The target is a GIY-YIG domain-containing protein from Firmicutes bacterium HGW-Firmicutes-9.

Target sequence: MKPQNKKDLITAYKQRAQIGGIYAVTNTQTGKSLVLASADIGGIRKRYEFSVLTGGCFHPKLQQDANQFGSGAFSFAVLEEMEKKATQTDREFMDDLEVLLSLWLEKYDPATLY

Starting binder sequence: GVTLDFPEVNLRVEIEVYEDDNGNRLVEVTFTIEDDDLEEEFYFIFRLRRENIDLFIELLRDEFSEREFFDEEVLEEIYEALIEFLNQ

Predicted starting complex, target first:
């Protein structure tokens, strides 16, 4: 379908499926990982890419290593996606993501986490 | 740093500037959106340079334009605050 004006585009955008998930930003030099949940995996990927493009830092916990190894020393990986169901509130979706994050974190040696 | 409050859209923007160990100036921009049930927080950290400020504002305009709090007035205030820090 081809929308005819900006209102139609905004309506279609707001009705799109919301994909969250669990992701990891890993220092490729040390193997340490920052593992987090996001309600918008596409958005968080773009924020990561912006941090690399602009010589910044994706997350304050990474700042010291970004200074030492450079903004490009990290990798970004989606560990698991979760689609928000139409029957869920935003709070219910975030609660599910936090549970999923806890399960992923159990798989990591704490010494390898930021 | 500076705090910008936009209460009509339940938005607070915090801008902090600091130096890394290599002498590069970095800026952290933190967005806090609060309603009755949830507080959402997200942030960006980038090197404080004019081209990066321009890229940042365009990112906000393109990715967040459908959110009711990112109208052009909000973007202009964020831009002006960042330019102020850049010129310090």
């Amino acid at each position: 379908m081809k929308p005819q004006n900006k209102k139609d585009l905004i309506t279609a955008y707001k009705q799109r499926a919301q994909i969250g998930g669990i992701y990891a930003v890993t220092n490729t030099q040390t193997g340490k990982s920052l593992v987090l949940a996001s309600a918008d995996i596409g958005g968080i990927r773009k924020r990561y890419e912006f941090s690399v493009l602009t010589g910044g830092c994706f997350h304050p916990k990474l700042q010291q290593d970004a200074n030492q190894f450079g903004s490009g020393a990290f990798s970004f990986a989606v560990l698991e996606e979760m689609e928000k169901k139409a029957t869920q509130t935003d709070r219910e979706f975030m609660d599910d993501l936090e549970v999923l994050l806890s399960l992923w974190l159990e798989k990591y040696d704490p010494a390898t986490l930021y | 740093g500076v705090t910008l409050d936009f209460p009509e859209v339940n938005l607070r923007v915090e801008i902090e500037v600091y130096e890394d160990d290599n002498g590069n100036r970095l800026v952290e921009v933190t967005f806090t959106i609060e309603d009755d049930d949830l507080e959402e927080e997200f942030y960006f950290i980038f090197r404080l340079r004019r081209e990066n400020i321009d890229l940042f504002i365009e990112l906000l305009r393109d990715e967040f334009s459908e959110r009711e709090f990112f109208d052009e007035e909000v973007l202009e205030e964020i831009y002006e605050a960042l330019i102020e820090f850049l010129n310090q």

All structures here are computer models, and the effects on binding estimated from them have not been tested by experiment.

## Arginine at 52

What does N52R do in the binder's first helix, where N52 rests against target T54 and hydrogen-bonds to its backbone?

The swap is predicted to be very harmful, and the starting design remains the running best. The binder no longer has a reliably modelled position on the target. A long, charged arginine probably cannot fit where the short amide does.

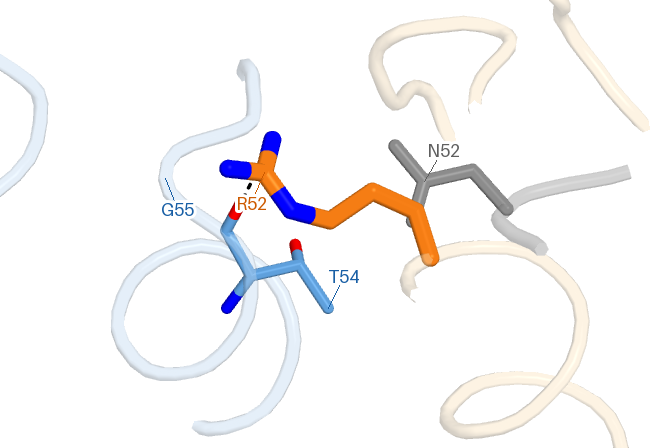
N52R near target T54 and G55, with the old side chain in gray, the new one in orange and target residues in blue. Each close-up shows one of several predicted models, with close polar atoms joined by dashes; some don't hold up in repeat predictions, and the text doesn't count them.

## Asparagine at 26

Binder L26, on the third strand, only grazes target G55 and Q63, so how does L26N fare?

This variant is inferior by the score and is dropped. N26 still brushes Q63. A few contacts appear elsewhere, but binder F44 leaves target F50, and binder R47 loses its backbone hydrogen bond to target T54. The leucine may help support the binding face.

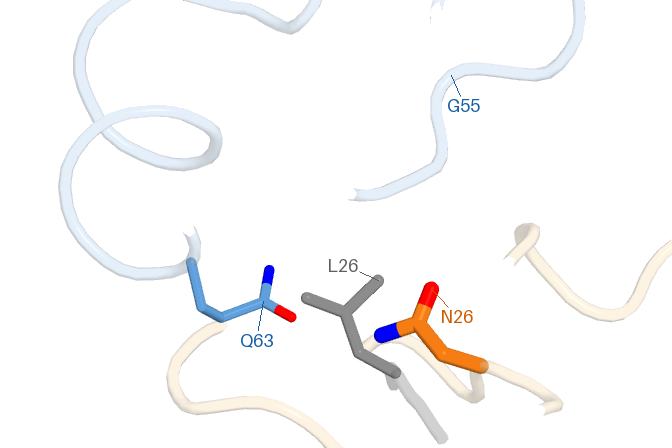
L26N beside target G55 and Q63.

## Leucine at 52

What if N52L puts a nonpolar side chain where binder N52 touches and hydrogen-bonds to target T54?

The result is far inferior by the score, again with no dependable placement on the target. Leucine is close to asparagine in size but has no side-chain hydrogen bonds to offer. Both swaps here suggest a need for a compact, polar group.

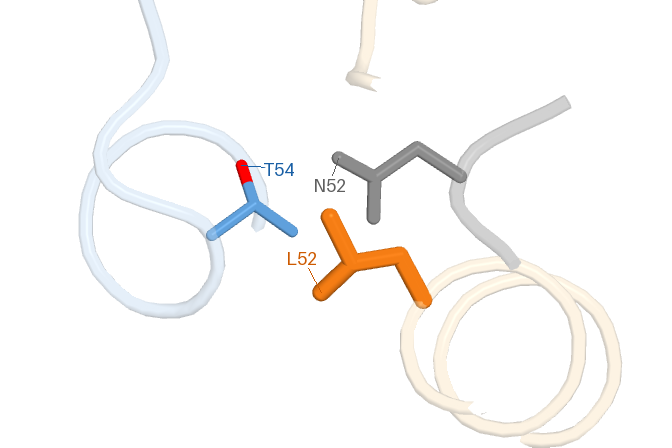
L26's helical counterpart is not shown in this view of N52L with target T54.

## Tyrosine at 66

Binder E66, in the first helix, lies against target Y13. What comes of E66Y?

It is predicted to be harmless but brings no gain, so the starting design stays. The tyrosine only skims target Y13 and D40, apparently finding no snug surface for its ring.

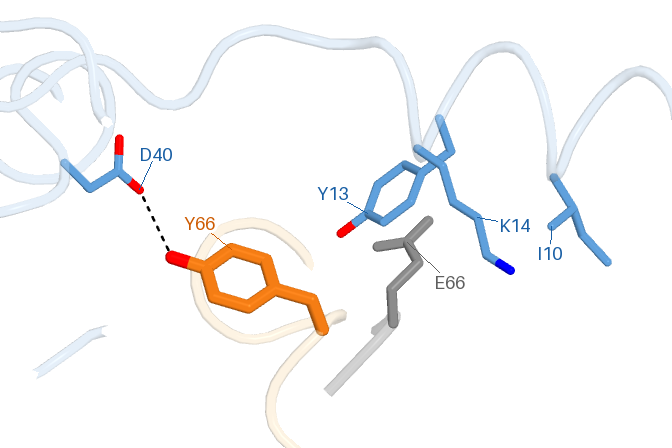
E66Y among target I10, Y13, K14 and D40.

## Phenylalanine at 37

How does D37F affect the binder loop where D37 hydrogen-bonds through its backbone to target R91?

The swap is predicted to be harmful and is not kept. The bond disappears, and F37 makes only glancing contact with target D90. Binder L38 and F42 gain contacts, but binder R67 comes close to the similarly charged target R16. Aspartate may better suit this loop's shape and its position near an arginine.

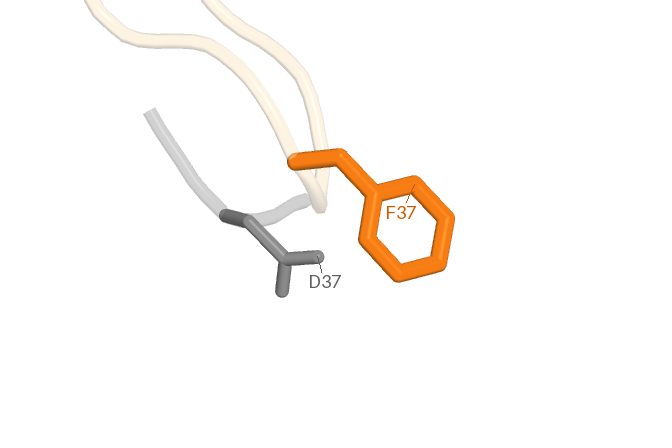
D37F, with the old binder laid onto the new pose and no target residue close enough to draw.

## Lysine at 66

What follows when E66K reverses the charge of the binder residue lying against target Y13?

The variant is superior by the score and becomes the running best. K66 has no consistent target contact in this model. Elsewhere, binder F42 settles against target R47, while binder R47 loses a hydrogen bond to the target G55 backbone. These contacts leave the gain unexplained. A positive charge may help this acidic binder near target D40, since neutral tyrosine brings no such benefit.

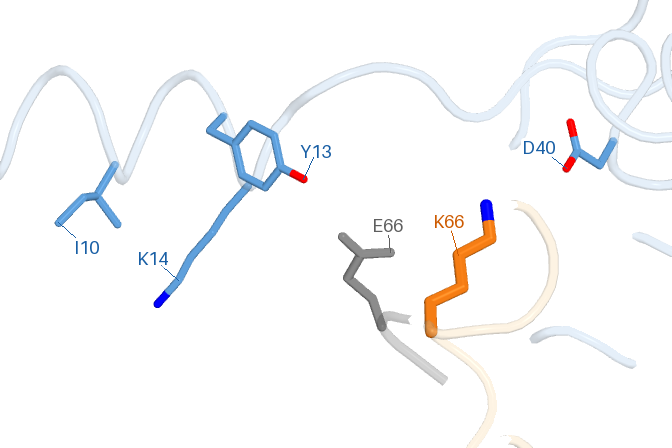
E66K among target I10, Y13, K14 and D40.

## Alanine at 26

With K66 in place, what is the effect of L26A, which trims the binder leucine lightly touching target G55 and Q63?

The predicted harm is large, so L26 stays. Alanine makes no lasting target contact, and binder Y18 stops packing against target Q63. The leucine's bulk may hold neighboring side chains in position.

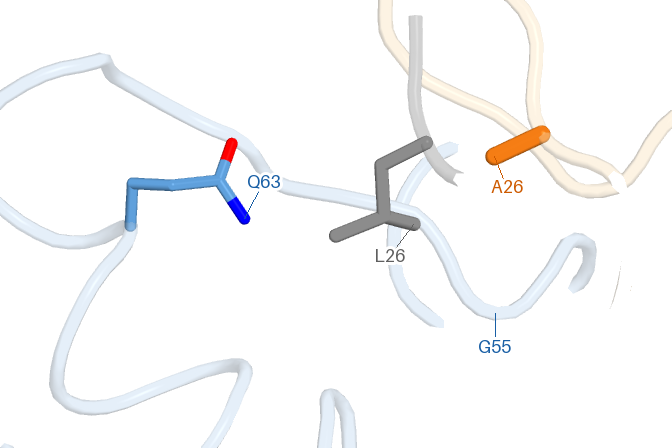
L26A beside target G55 and Q63.

## Asparagine at 26, with K66

How does L26N fare in the binder carrying K66, where L26 still just reaches target G55 and Q63?

It is far inferior to the running best by the score. N26 has no stable contact, and binder R47 comes away from target G55, although binder E68 gains a contact with target I10. As with alanine, lost nonpolar bulk is a plausible cause.

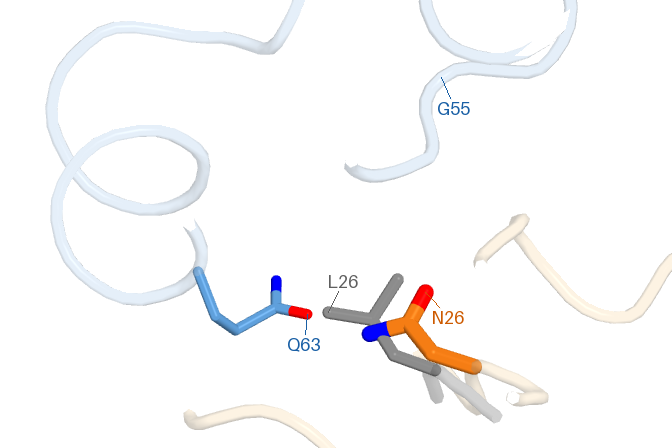
L26N in the K66 binder, beside target G55 and Q63.

## Histidine at 46

Binder F46, on the fourth strand, packs against target F50 and T54. What happens with F46H?

The swap is predicted to be severely harmful, leaving no trustworthy model of the complex, and is rejected. Histidine keeps a ring, but a smaller, more polar one that probably suits the hydrophobic patch around F50 poorly.

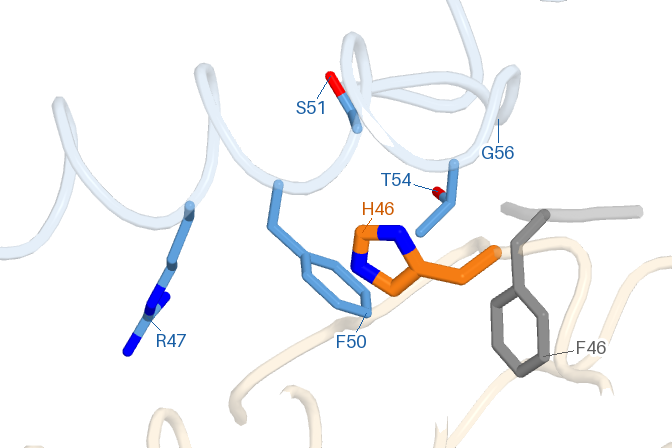
F46H among target R47, F50, S51, T54 and G56.

## Glutamate at 43

On the same binder strand, Y43 lies against target H59 and P60, so what does Y43E do?

By the score it is much inferior, and the tyrosine stays. E43 touches P60 and hydrogen-bonds through its backbone to target R47, but H59 is uncovered. Binder Y18 also loses its packing and hydrogen bond with target Q63. A broad ring seems to suit the histidine and proline better than a carboxylate.

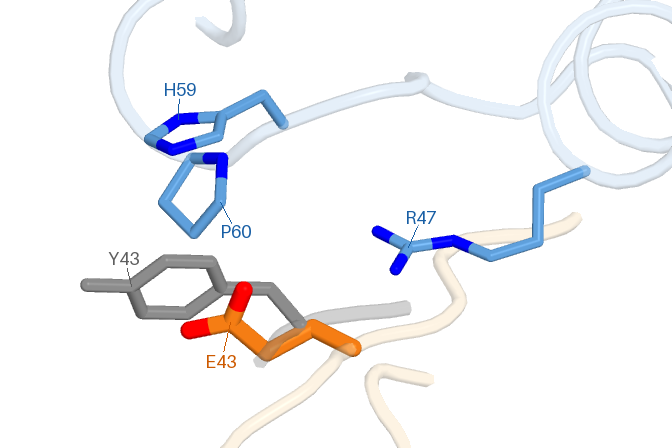
Y43E with target R47, H59 and P60.

## Aspartate at 26

What about L26D, which puts a negative charge where binder L26 grazes target G55 and Q63?

This variant is also far inferior by the score. The binder shifts on the target, with D26 just brushing Q63. Binder Y18 loses Q63, binder Y43 loses target H59, and binder K66 approaches the like charge of target K46. Every replacement tried here points to a supporting role for leucine.

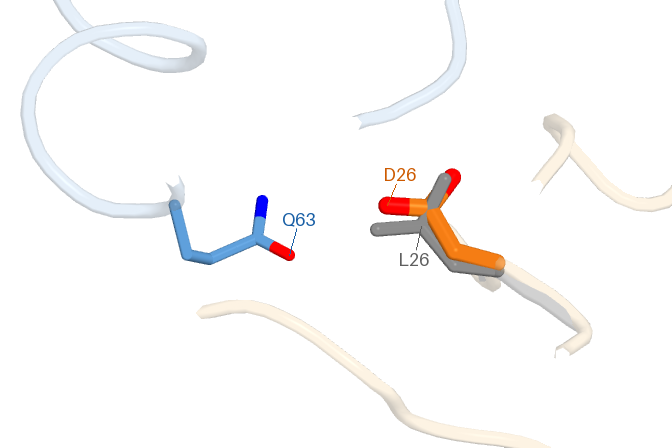
L26D near target Q63, with the old binder laid onto the new pose.

## Leucine at 42

In the running best, binder F42 on the fourth strand leans on target R47. How does F42L compare?

The swap is predicted to be helpful and joins E66K in the running best. Leucine keeps the R47 contact, while the salt bridge to target K46 passes from binder E63 to D62. A smaller side chain may let the nearby helix settle differently, though the contacts do not establish why the design improves.

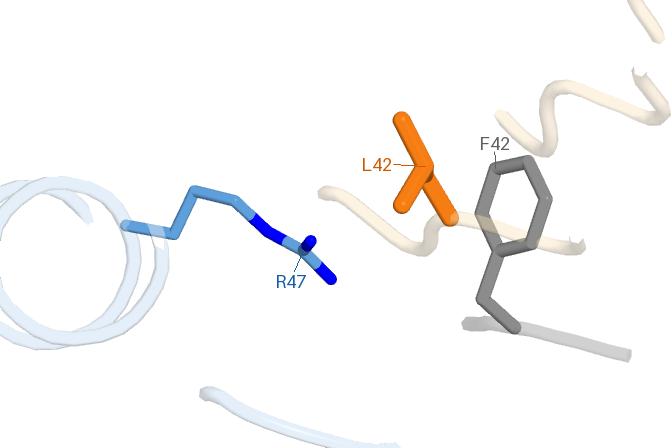
F42L against target R47.

## Alanine at 42

Binder L42 now packs against target R47, so what does shortening it with L42A do?

The score is about level, and L42 is retained. Alanine scarcely reaches R47, and binder F70 loses a backbone hydrogen bond to target K6. Shedding the phenylalanine's bulk may matter more than packing closely on the arginine.

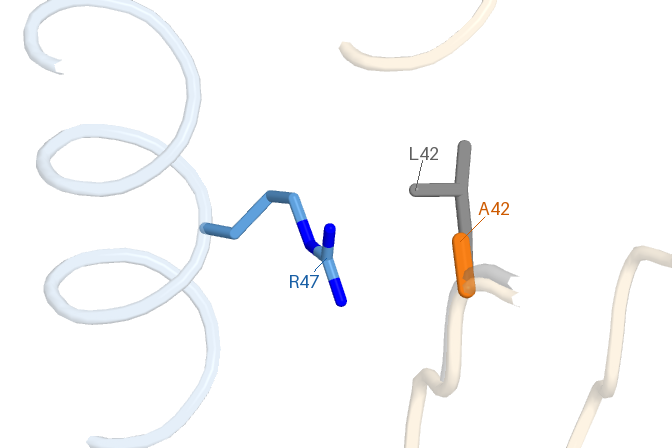
L42A near target R47.

## Methionine at 59

What does L59M change in the binder's first helix, where L59 touches target F50?

It is predicted to be harmless, without improving on the running best. The flexible methionine keeps F50 and also reaches target R47. Covering F50 with a nonpolar group is probably what counts, and leucine already does that.

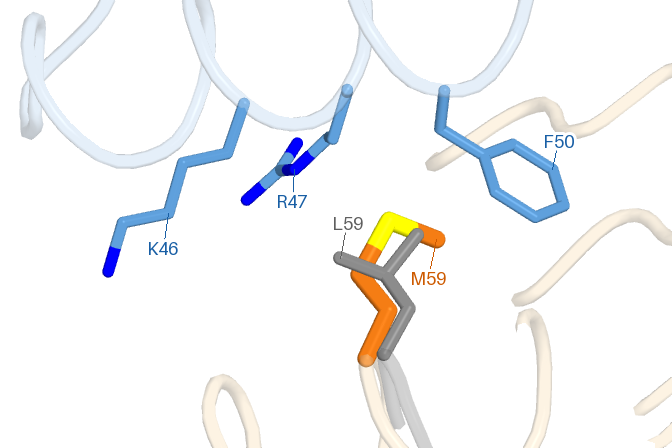
L59M with target K46, R47 and F50.

## Phenylalanine at 59

And how does L59F fare, with a ring replacing the binder leucine against target F50?

The two designs are roughly tied by the score, so L59 stays. F59 contacts target K46, R47 and F50, and the K46 salt bridge returns from binder D62 to E63. The site appears to accept several hydrophobic shapes without rewarding extra reach.

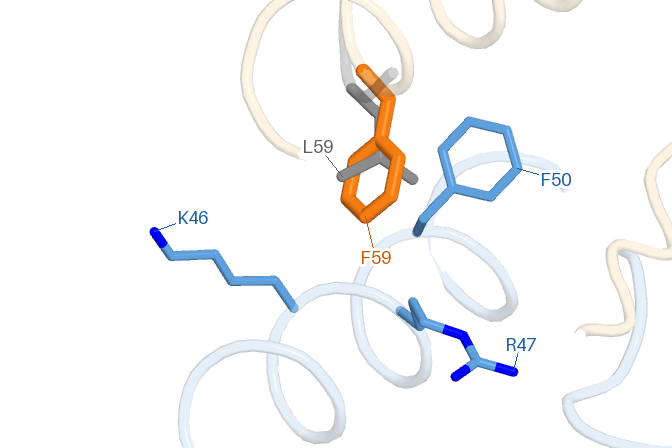
L59F with target K46, R47 and F50.

## Glutamine at 45

Binder I45, on the fourth strand, packs on target C57 and P60 and shares a backbone hydrogen bond with C57. What is the outcome of I45Q?

This variant is superior by the score and takes over as the running best. Q45 gives up P60 but still packs on C57, hydrogen-bonds to its backbone and adds a hydrogen bond to target Q63. Binder Y43 also gains contact with target F58. The amide likely satisfies polar groups that isoleucine's side chain cannot.

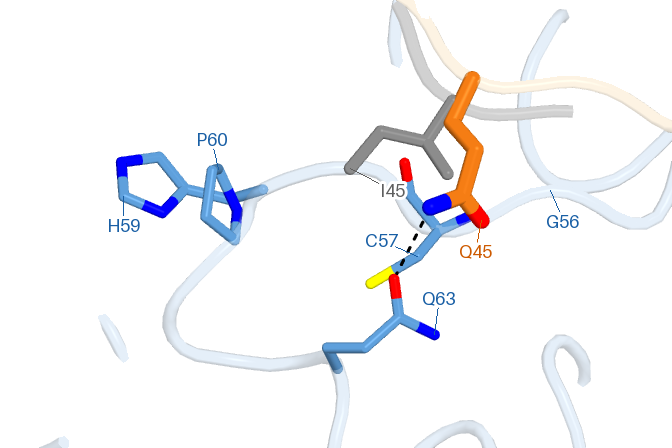
I45Q among target G56, C57, H59, P60 and Q63.

## Alanine at 55

What happens when L55A shortens the binder helix residue that touches target L53?

The swap is predicted to be harmless, though not helpful, and is not adopted. A55 only grazes target F50, and binder L38 loses contact with target R91. The leucine pairing appears to contribute little.

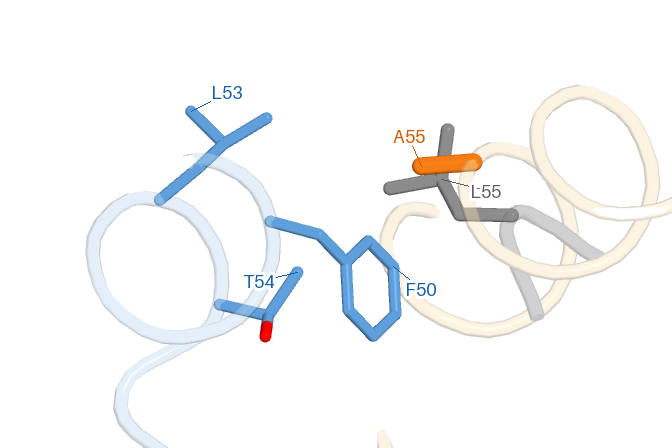
L55A near target F50, L53 and T54.

## Glutamate at 65

Binder S65, in the first helix, has no regular target contact. What does S65E do?

The score hardly moves, and serine stays. E65 finds no steady partner either. Binder D62 loses its salt bridge to target K46, suggesting that this pairing is dispensable.

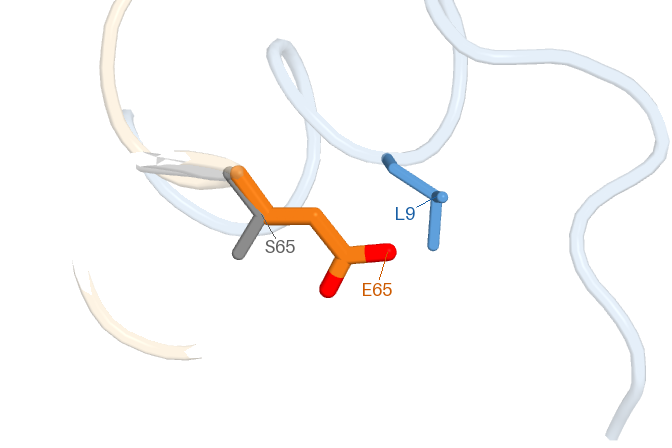
S65E near target L9.

## Glutamate at 62

How does D62E affect the binder helix position that forms a salt bridge with target K46?

Its predicted effect is neutral, so D62 remains. The longer glutamate keeps the bridge and adds packing against K46. The flexible lysine can probably meet either acid.

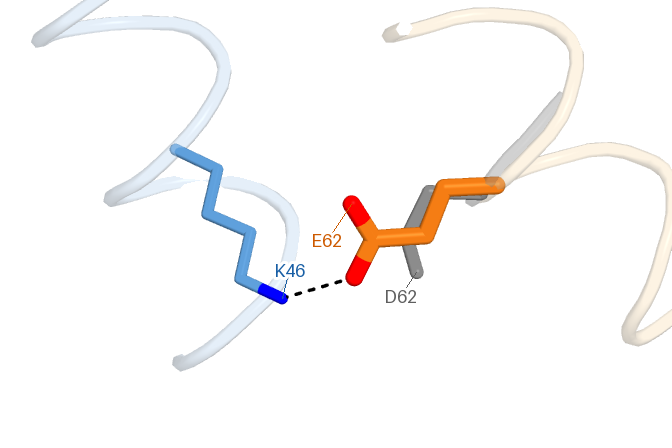
D62E with target K46.

## What the target wants

The best design overall carries F42L+I45Q+E66K. It is far superior to the start by the score, and its interface is modelled with confidence.

Final binder sequence: GVTLDFPEVNLRVEIEVYEDDNGNRLVEVTFTIEDDDLEEELYFQFRLRRENIDLFIELLRDEFSKREFFDEEVLEEIYEALIEFLNQ

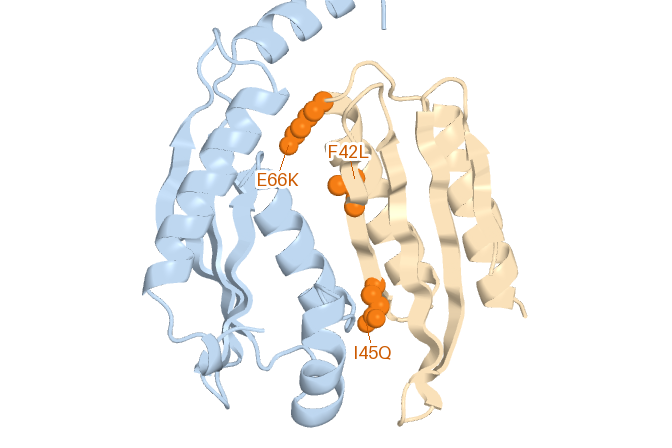
The final complex, with the target in pale blue, the binder in pale orange and side chains that differ from the start as orange spheres.

The predictions favor a hydrophobic cover for target F50, supplied by binder F44, F46, F56 and L59. Position 46 prefers phenylalanine to histidine, while 59 accepts leucine, methionine or phenylalanine. Next to this patch, target T54 meets the backbone of binder R47 and the compact, polar N52, which neither arginine nor leucine can replace.

Along the target's loop, the models favor aromatic binder Y43 against F58, H59 and P60, with binder Q45 hydrogen-bonding to target C57 and Q63. Elsewhere in the binder they favor leucine or alanine at 42, aspartate at 37 and lysine at 66, which rests on target Y13 in the final model. Binder positions 55, 62 and 65 tolerate the swaps tried, without benefit.

The predictions argue against an acid at binder position 43, phenylalanine at 37, and small or polar replacements for L26, which matters far more than its faint target contacts suggest.